# Editing an antibody Fv against a pyridoxamine 5'-phosphate oxidase family protein

The target is a pyridoxamine 5'-phosphate oxidase family protein from Bacillota: MLTKKFKETLEYEGSVSLTSWGSDNHPHVTGTWISYLHLTNDERILAPAAGMHYLEEDIKVNDTIYLMLGVREVEGKNGYQGIGFRVSAKAKLISSGPDYAMMKEKYPFLRAVLELTPLEVEQLL

The starting Fv, numbered sequentially along each chain: VH: QVQLQQSGPRLVRPSQTLSLTCAISGDYDEDFVYEYSWIRQSPSRGLEWLGRTIYTDEWSDDYAVSVKSRITVNPDTSRNQFTLQLNSVTPEDTALYYCARRGYYRDFAGLKGEYWGQGTLVTVSS VL: QSALTQPASVSGSPGQSITISCTGTSSDSKSWYHVSWYQQHPDKAPKVLLYELSNRQSGVSSRFSGSKSGNTASLTISGLQAEDQADYHCSSSGVSDKRVFGGGTKLTVL

In silico complex, binder last:
């Protein structure tokens, strides 16, 4: 599911938007940095959650969230100087275990680790 | 304009407890996460991180393996201070001790800045 | 047991550029975005120059810049001045250890 181009994109810096929906039919948007995204061997994506309070409440009701990310350094479709992806994923917050411990050491400011299991990864550019 | 001012004794006898205080003046903003750390420096070991405490949903402490059994870092948010306690000191704990504070943005998590105290030379001898 | 290796010393002449390296063994490429650089003059506390690889702390001259390539982070000082003569340290979280510092590099300005 995670392509070579997607993994190449993660070698550069950029912002990541994350969108969630809860029971109030009102989307919430937060963000992180591409450099904060960590791929696991089983193709999960880990990110530090410092804020993300609305996302935390939303995923109790609807655990599918959407991400947008892109960088200018990687060539996209048809020779465009830049690449972008839309990702839908199942989201979970974890606060214990080896993934949490590893991430807490790197990002002491996190209160939890956002674990994303990709459902669909679409290259848009 | 964040300033960290250290205080505490400069001479400690072996087996006693070393206690240092770091007082912080300047900007404090509840929208940021602050990490409170102690680092020491000696000719033989260079700069050595000792430990930190940080509040997110609760206080979380982490300490270097070399001192983990003897160290405590205590926050005192009412006084905008934090302390180091290092128990059962030996002459090998003789070093220049620094406090430091890192700030992190809460929403778009990222390092806001890091500031160090002036240093306190602590000598452990009889 | 992650260690950060720096050259023991480097030298340069006023007006030149120099680079100080900080090499680790981390297999996690992301850890190199979290390198900090510190300047320490004799008998003074370390002062933060750069954080998160290349971001300058407030008040730090644009003559200081940071970069990475592979497992090496680099501090570049352009337009060397006499007051740049100091010790320079790097630090990173490391993959398997807490916060670690390099051994330091003594910069001599000739």

All structures and binding outcomes here come from computation, and none has been measured.

## Round 1: H:I54W

Swapping isoleucine for tryptophan in CDR-H2 is predicted to be very harmful. H:I54 rests against the target loop residues P108 and F109 (H: and L: mark the heavy and light chains, and target residues have no prefix). Tryptophan reaches K104 and hydrogen bonds to the P108 backbone, but gives up F109. The large ring may simply fit this spot poorly, despite its new contacts.

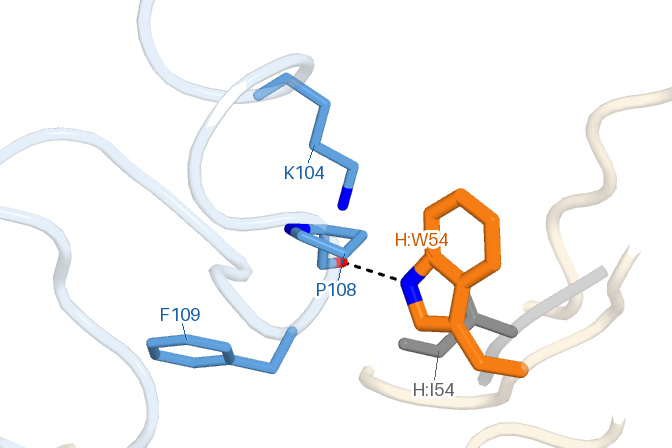
H:I54W, with the old side chain in gray, the new one in orange, and target residues K104, P108 and F109 in blue. Here and below, any dashes link polar atoms that lie close in one sampled model; only those that persist from model to model count as bonds in the text.

## Round 2: H:F108I, L:Y33M and L:K98I

This trio is inferior to the baseline by the score. In CDR-H3, H:F108 lies across the strand residues S15, G31, T32 and W33, whereas isoleucine reaches only G31. L:M33 keeps the tyrosine's contact with S35 and adds Y12, while L:I98 largely lets go of E105. H:V33 also parts from F109. Losing the broad phenylalanine ring is a plausible cause, but the edits cannot be separated.

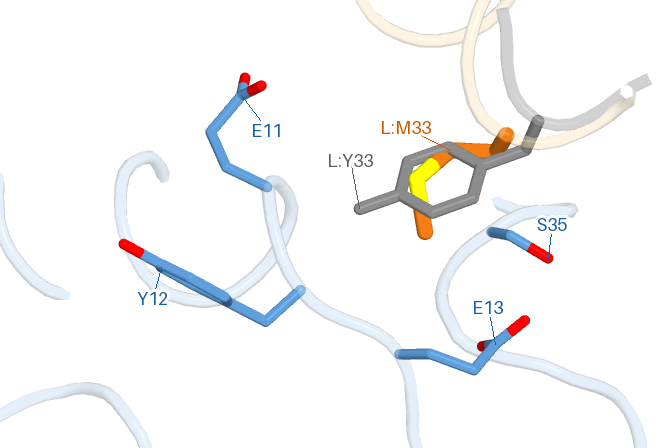
L:Y33M beside target residues E11, Y12, E13 and S35.

## Round 3: H:I54T, H:D107T and L:H34V

Together these bring a large predicted loss. The smaller, more polar H:T54 leaves F109 and only grazes P108. L:V34 has no lasting partner, where histidine touches Y36 and Y107 and hydrogen bonds to the latter. H:T107, like the aspartate before it, hardly meets the target. Two separate patches thin out at once, and either could be responsible.

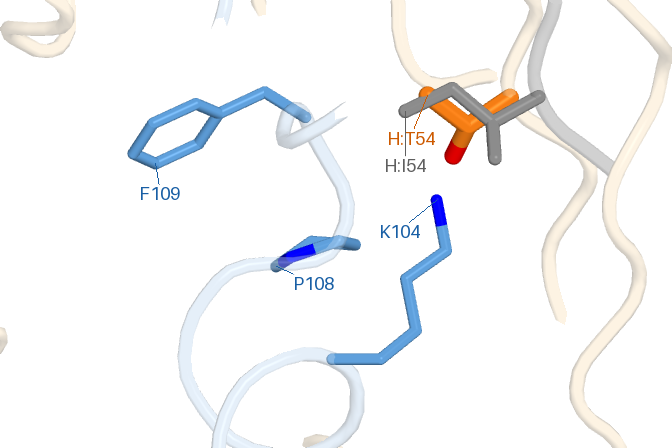
H:I54T with target residues K104, P108 and F109.

## Round 4: H:R52K

This CDR-H2 edit is predicted to be tolerated, with no clear change. Lysine keeps the positive charge and settles against P108, which arginine only brushes. Elsewhere, L:K30 touches L10 but loses its hydrogen bonds to the L10 and I34 backbones, and L:D97 approaches the similarly charged E105. These shifts may cancel out. The starting design remains the baseline.

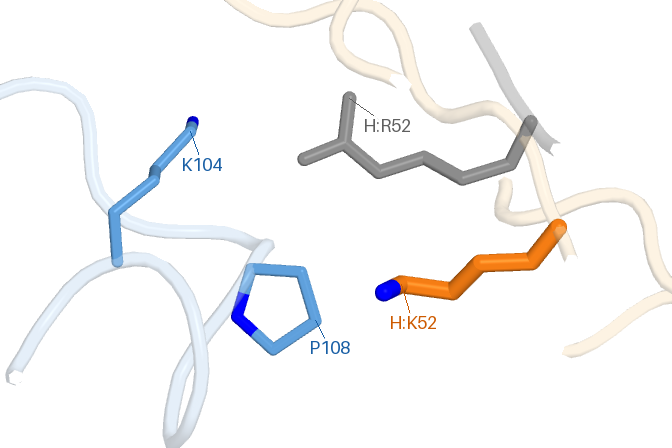
H:R52K near target residues K104 and P108.

## Round 5: H:R106K

The same substitution in CDR-H3 is computed to be favorable, and it joins the baseline. Both residues make a backbone-to-backbone hydrogen bond with G51, which needs no particular side chain. The only other change is that L:H34 no longer rests against Y107, so the contacts do not explain the gain.

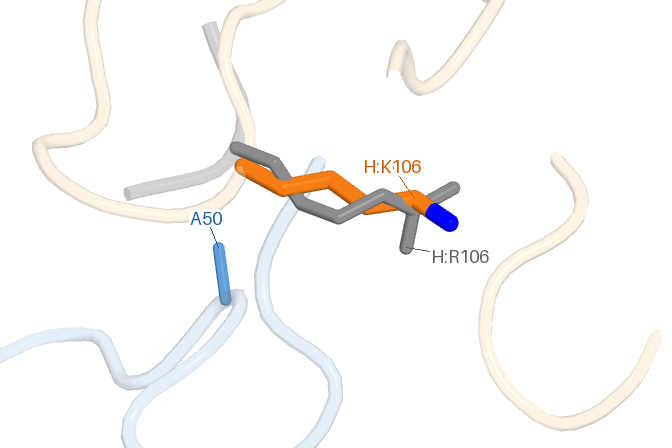
H:R106K next to target residue A50.

## Round 6: H:E35D

Shortening this acidic CDR-H1 side chain is predicted to be damaging. Glutamate just reaches P108, and aspartate, one carbon shorter, has no consistent contact. So faint a touch is a thin explanation, and the extra length may instead matter within the antibody.

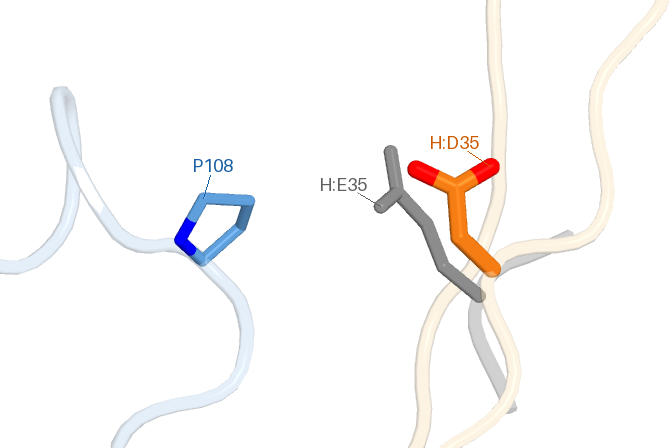
H:E35D with target residue P108.

## Round 7: L:H34F

Phenylalanine at this framework position gives a predicted loss. In the current baseline, L:H34 hydrogen bonds to S35 and leans on Y36, both in a target helix. Phenylalanine contacts Y36 and Y107, but its ring has no polar atom to form that bond. The site seems to want polarity as well as a ring.

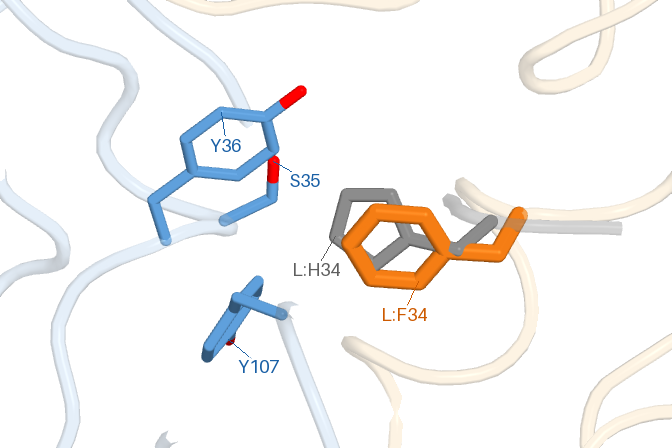
L:H34F among target residues S35, Y36 and Y107.

## Round 8: H:R52K, H:S60A and L:H34S

The combination is computed to be unfavorable. H:K52 keeps the contact with P108, and H:A60 loses only a glancing one with K104. L:S34 reaches neither S35 nor Y36, and its neighbor L:Y33 leaves Y12. Since H:R52K alone is about neutral in round 4, suspicion falls on L:H34S, though it is not isolated here. Serine is polar, but probably too short to stand in for histidine.

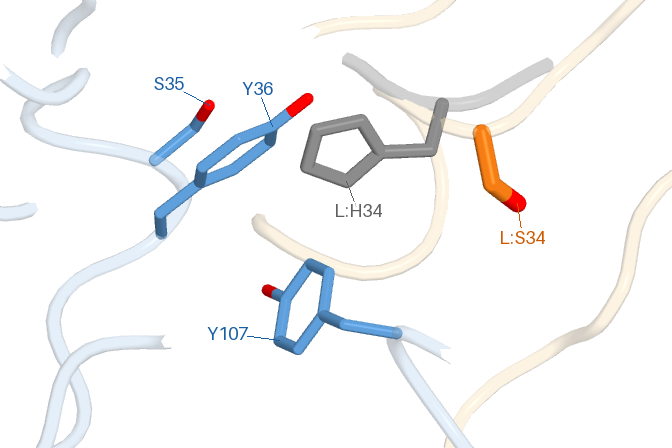
L:H34S with target residues S35, Y36 and Y107.

## Round 9: H:R52Y, H:K106D and H:F108T

By the score, this variant is far inferior. H:Y52 still meets P108, and H:D106 keeps the backbone bond to G51 despite its reversed charge. H:T108, however, loses the whole patch of S15, G31, T32 and W33. The H:A109 backbone also drops its hydrogen bond to W33, and H:D62 sits near the negative E105. As in round 2, shrinking H:F108 accompanies a loss, although the other edits may contribute.

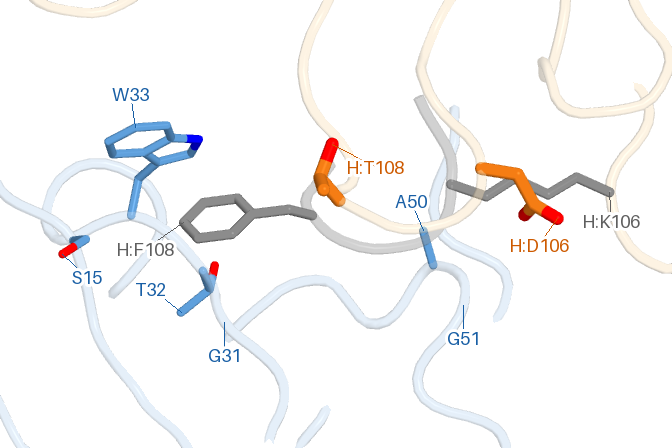
H:F108T and H:K106D with target residues S15, G31, T32, W33, A50 and G51.

## Round 10: H:G110L

Giving this CDR-H3 glycine a leucine side chain is predicted to be highly damaging. Glycine only skims Y36, while leucine presses against W33. The H:A109 backbone switches its hydrogen bond from W33 to Y36, and H:T56 loses the target's L110. The added bulk probably forces the loop to sit differently, or the loop may need a backbone shape that glycine adopts most easily.

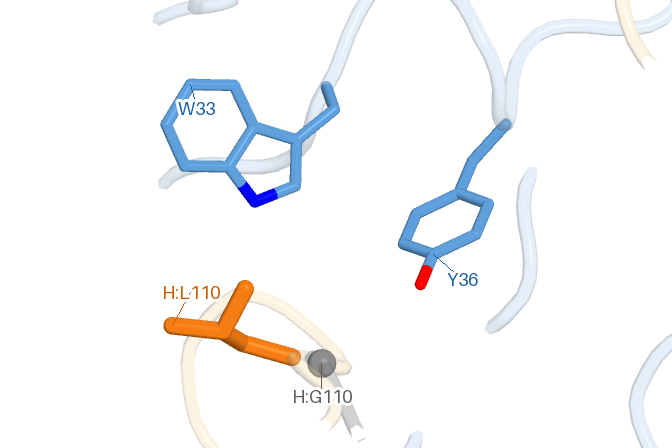
H:G110L beside target residues W33 and Y36.

## Round 11: H:Y104V

Trading this CDR-H3 tyrosine for valine is predicted to be harmful. Both touch F109, though valine presumably covers less of its ring. H:K106 gains A50 and H:A109 gains Y36, but H:T56 leaves the target's L110 and the H:A109 bond to W33 disappears. The larger aromatic side chain may help seat the surrounding loops.

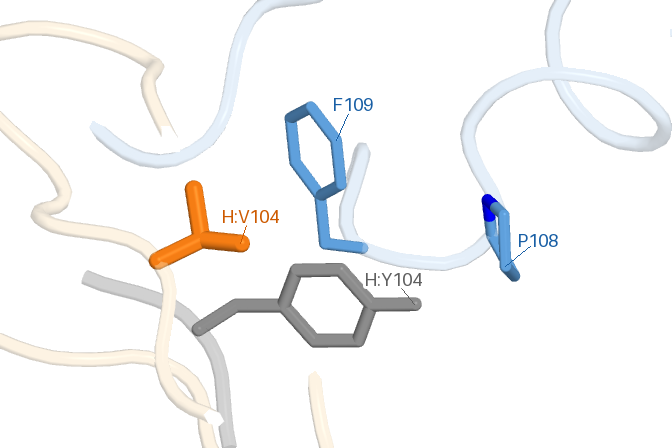
H:Y104V with target residues P108 and F109.

## Round 12: H:Y105A

Trimming the neighboring tyrosine to alanine is a predicted gain, and the edit is carried forward. H:Y105 has no stable hold on the target. Alanine lightly touches A50, and H:K106 now rests against A50 too. Removing an unused ring may let this stretch of loop move closer. The H:A109 bond to W33 is lost here as well, so that bond alone is unlikely to explain the earlier losses.

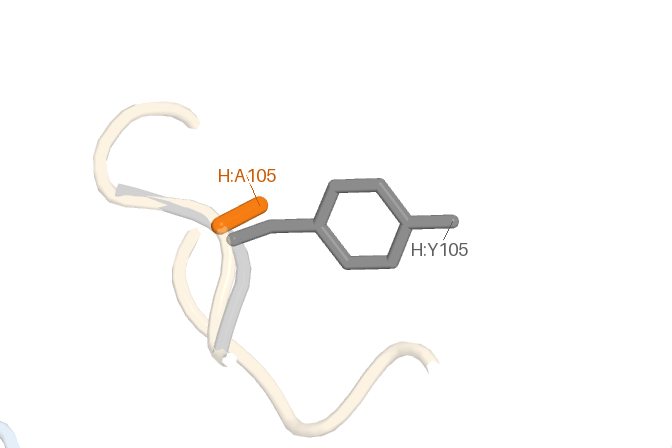
H:Y105A, with no target residue near enough to be drawn.

## Round 13: H:K112G, L:D28N and L:R99Q

These edits are predicted to be advantageous as a set, and all three enter the baseline. None of the new residues holds a contact with the target, and L:D28N even removes a salt bridge to the target's K106. The gains appear elsewhere: the H:D107 backbone hydrogen bonds to T30 and G31, and H:R52 meets P108. Glycine may free CDR-H3 to line up with the target strand, but no single edit can take the credit.

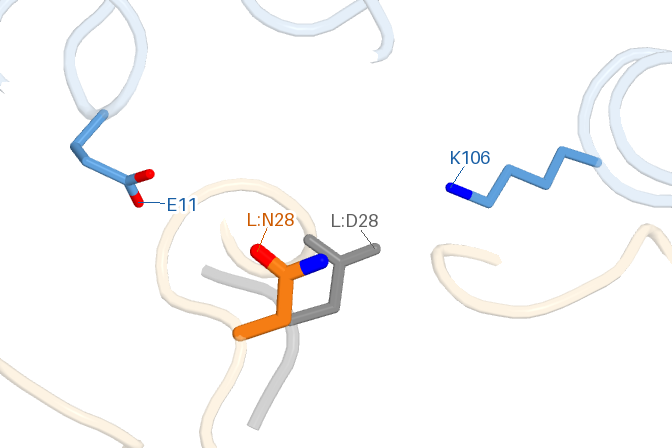
L:D28N with target residues E11 and K106.

## Round 14: H:G110M

Methionine in place of glycine is computed to be strongly unfavorable. H:G110 lightly touches W33, Y36 and F109, whereas methionine lies against W33. Its neighbors lose their backbone hydrogen bonds, H:A109 to G31 and T32, and H:L111 to Y36. A flexible side chain thus fares poorly, as branched leucine does, suggesting that the loop has little room here.

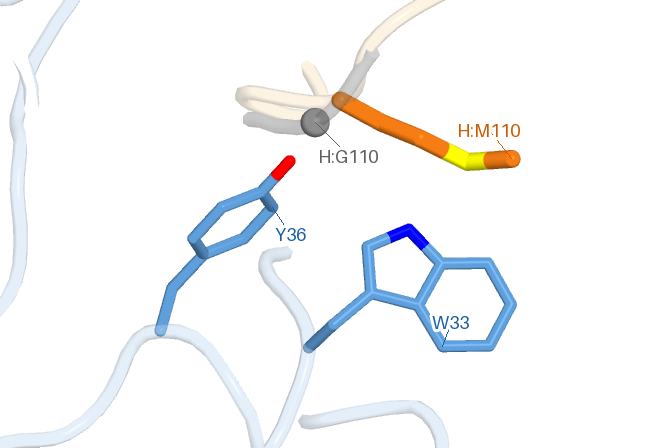
H:G110M beside target residues W33 and Y36.

## The final design

The best design is the round 13 baseline, far superior to the start by the score and with a confidently predicted interface. It carries H:Y105A, H:R106K, H:K112G, L:D28N and L:R99Q.

Its sequence is: VH: QVQLQQSGPRLVRPSQTLSLTCAISGDYDEDFVYEYSWIRQSPSRGLEWLGRTIYTDEWSDDYAVSVKSRITVNPDTSRNQFTLQLNSVTPEDTALYYCARRGYAKDFAGLGGEYWGQGTLVTVSS VL: QSALTQPASVSGSPGQSITISCTGTSSNSKSWYHVSWYQQHPDKAPKVLLYELSNRQSGVSSRFSGSKSGNTASLTISGLQAEDQADYHCSSSGVSDKQVFGGGTKLTVL

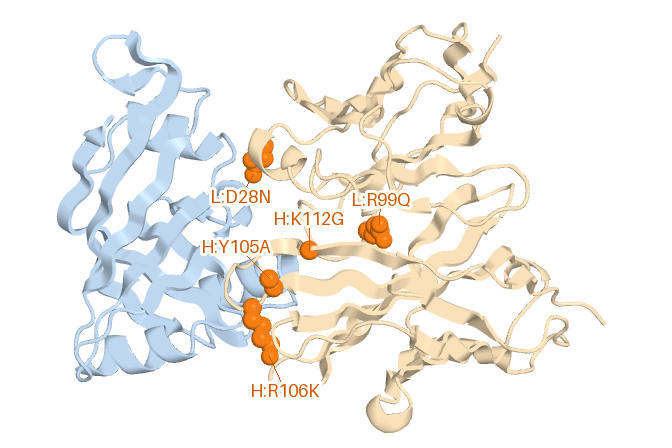
The final complex, with the target in pale blue, the binder in pale orange and side chains that differ from the start as orange spheres.

## What this target wants from a binder

The predictions favor a CDR-H3 that lies close along the target, with backbone hydrogen bonds from H:K106 to G51, from H:D107 and H:A109 to the T30–T32 strand, and from H:L111 to Y36. They favor an aromatic H:F108 over that strand, although its replacements appear only alongside other edits. Nearby, they prefer the small H:A105, lysine over arginine at H:106, and glycine at H:110.

Around P108 and F109, the models favor a snug, largely hydrophobic cover, with medium-sized H:I54 and aromatic H:Y104 joined by H:V33, H:R52 and H:T56. At the S35–Y36 helix they favor the polar ring of L:H34, flanked by L:K30, L:Y33 and L:E52.

The predictions argue against adding bulk at H:110, shrinking the rings that touch the target, shortening H:E35, and replacing H:I54 or L:H34. A new side-chain contact can come with a predicted loss, so judge each edit by what happens to its neighbors too.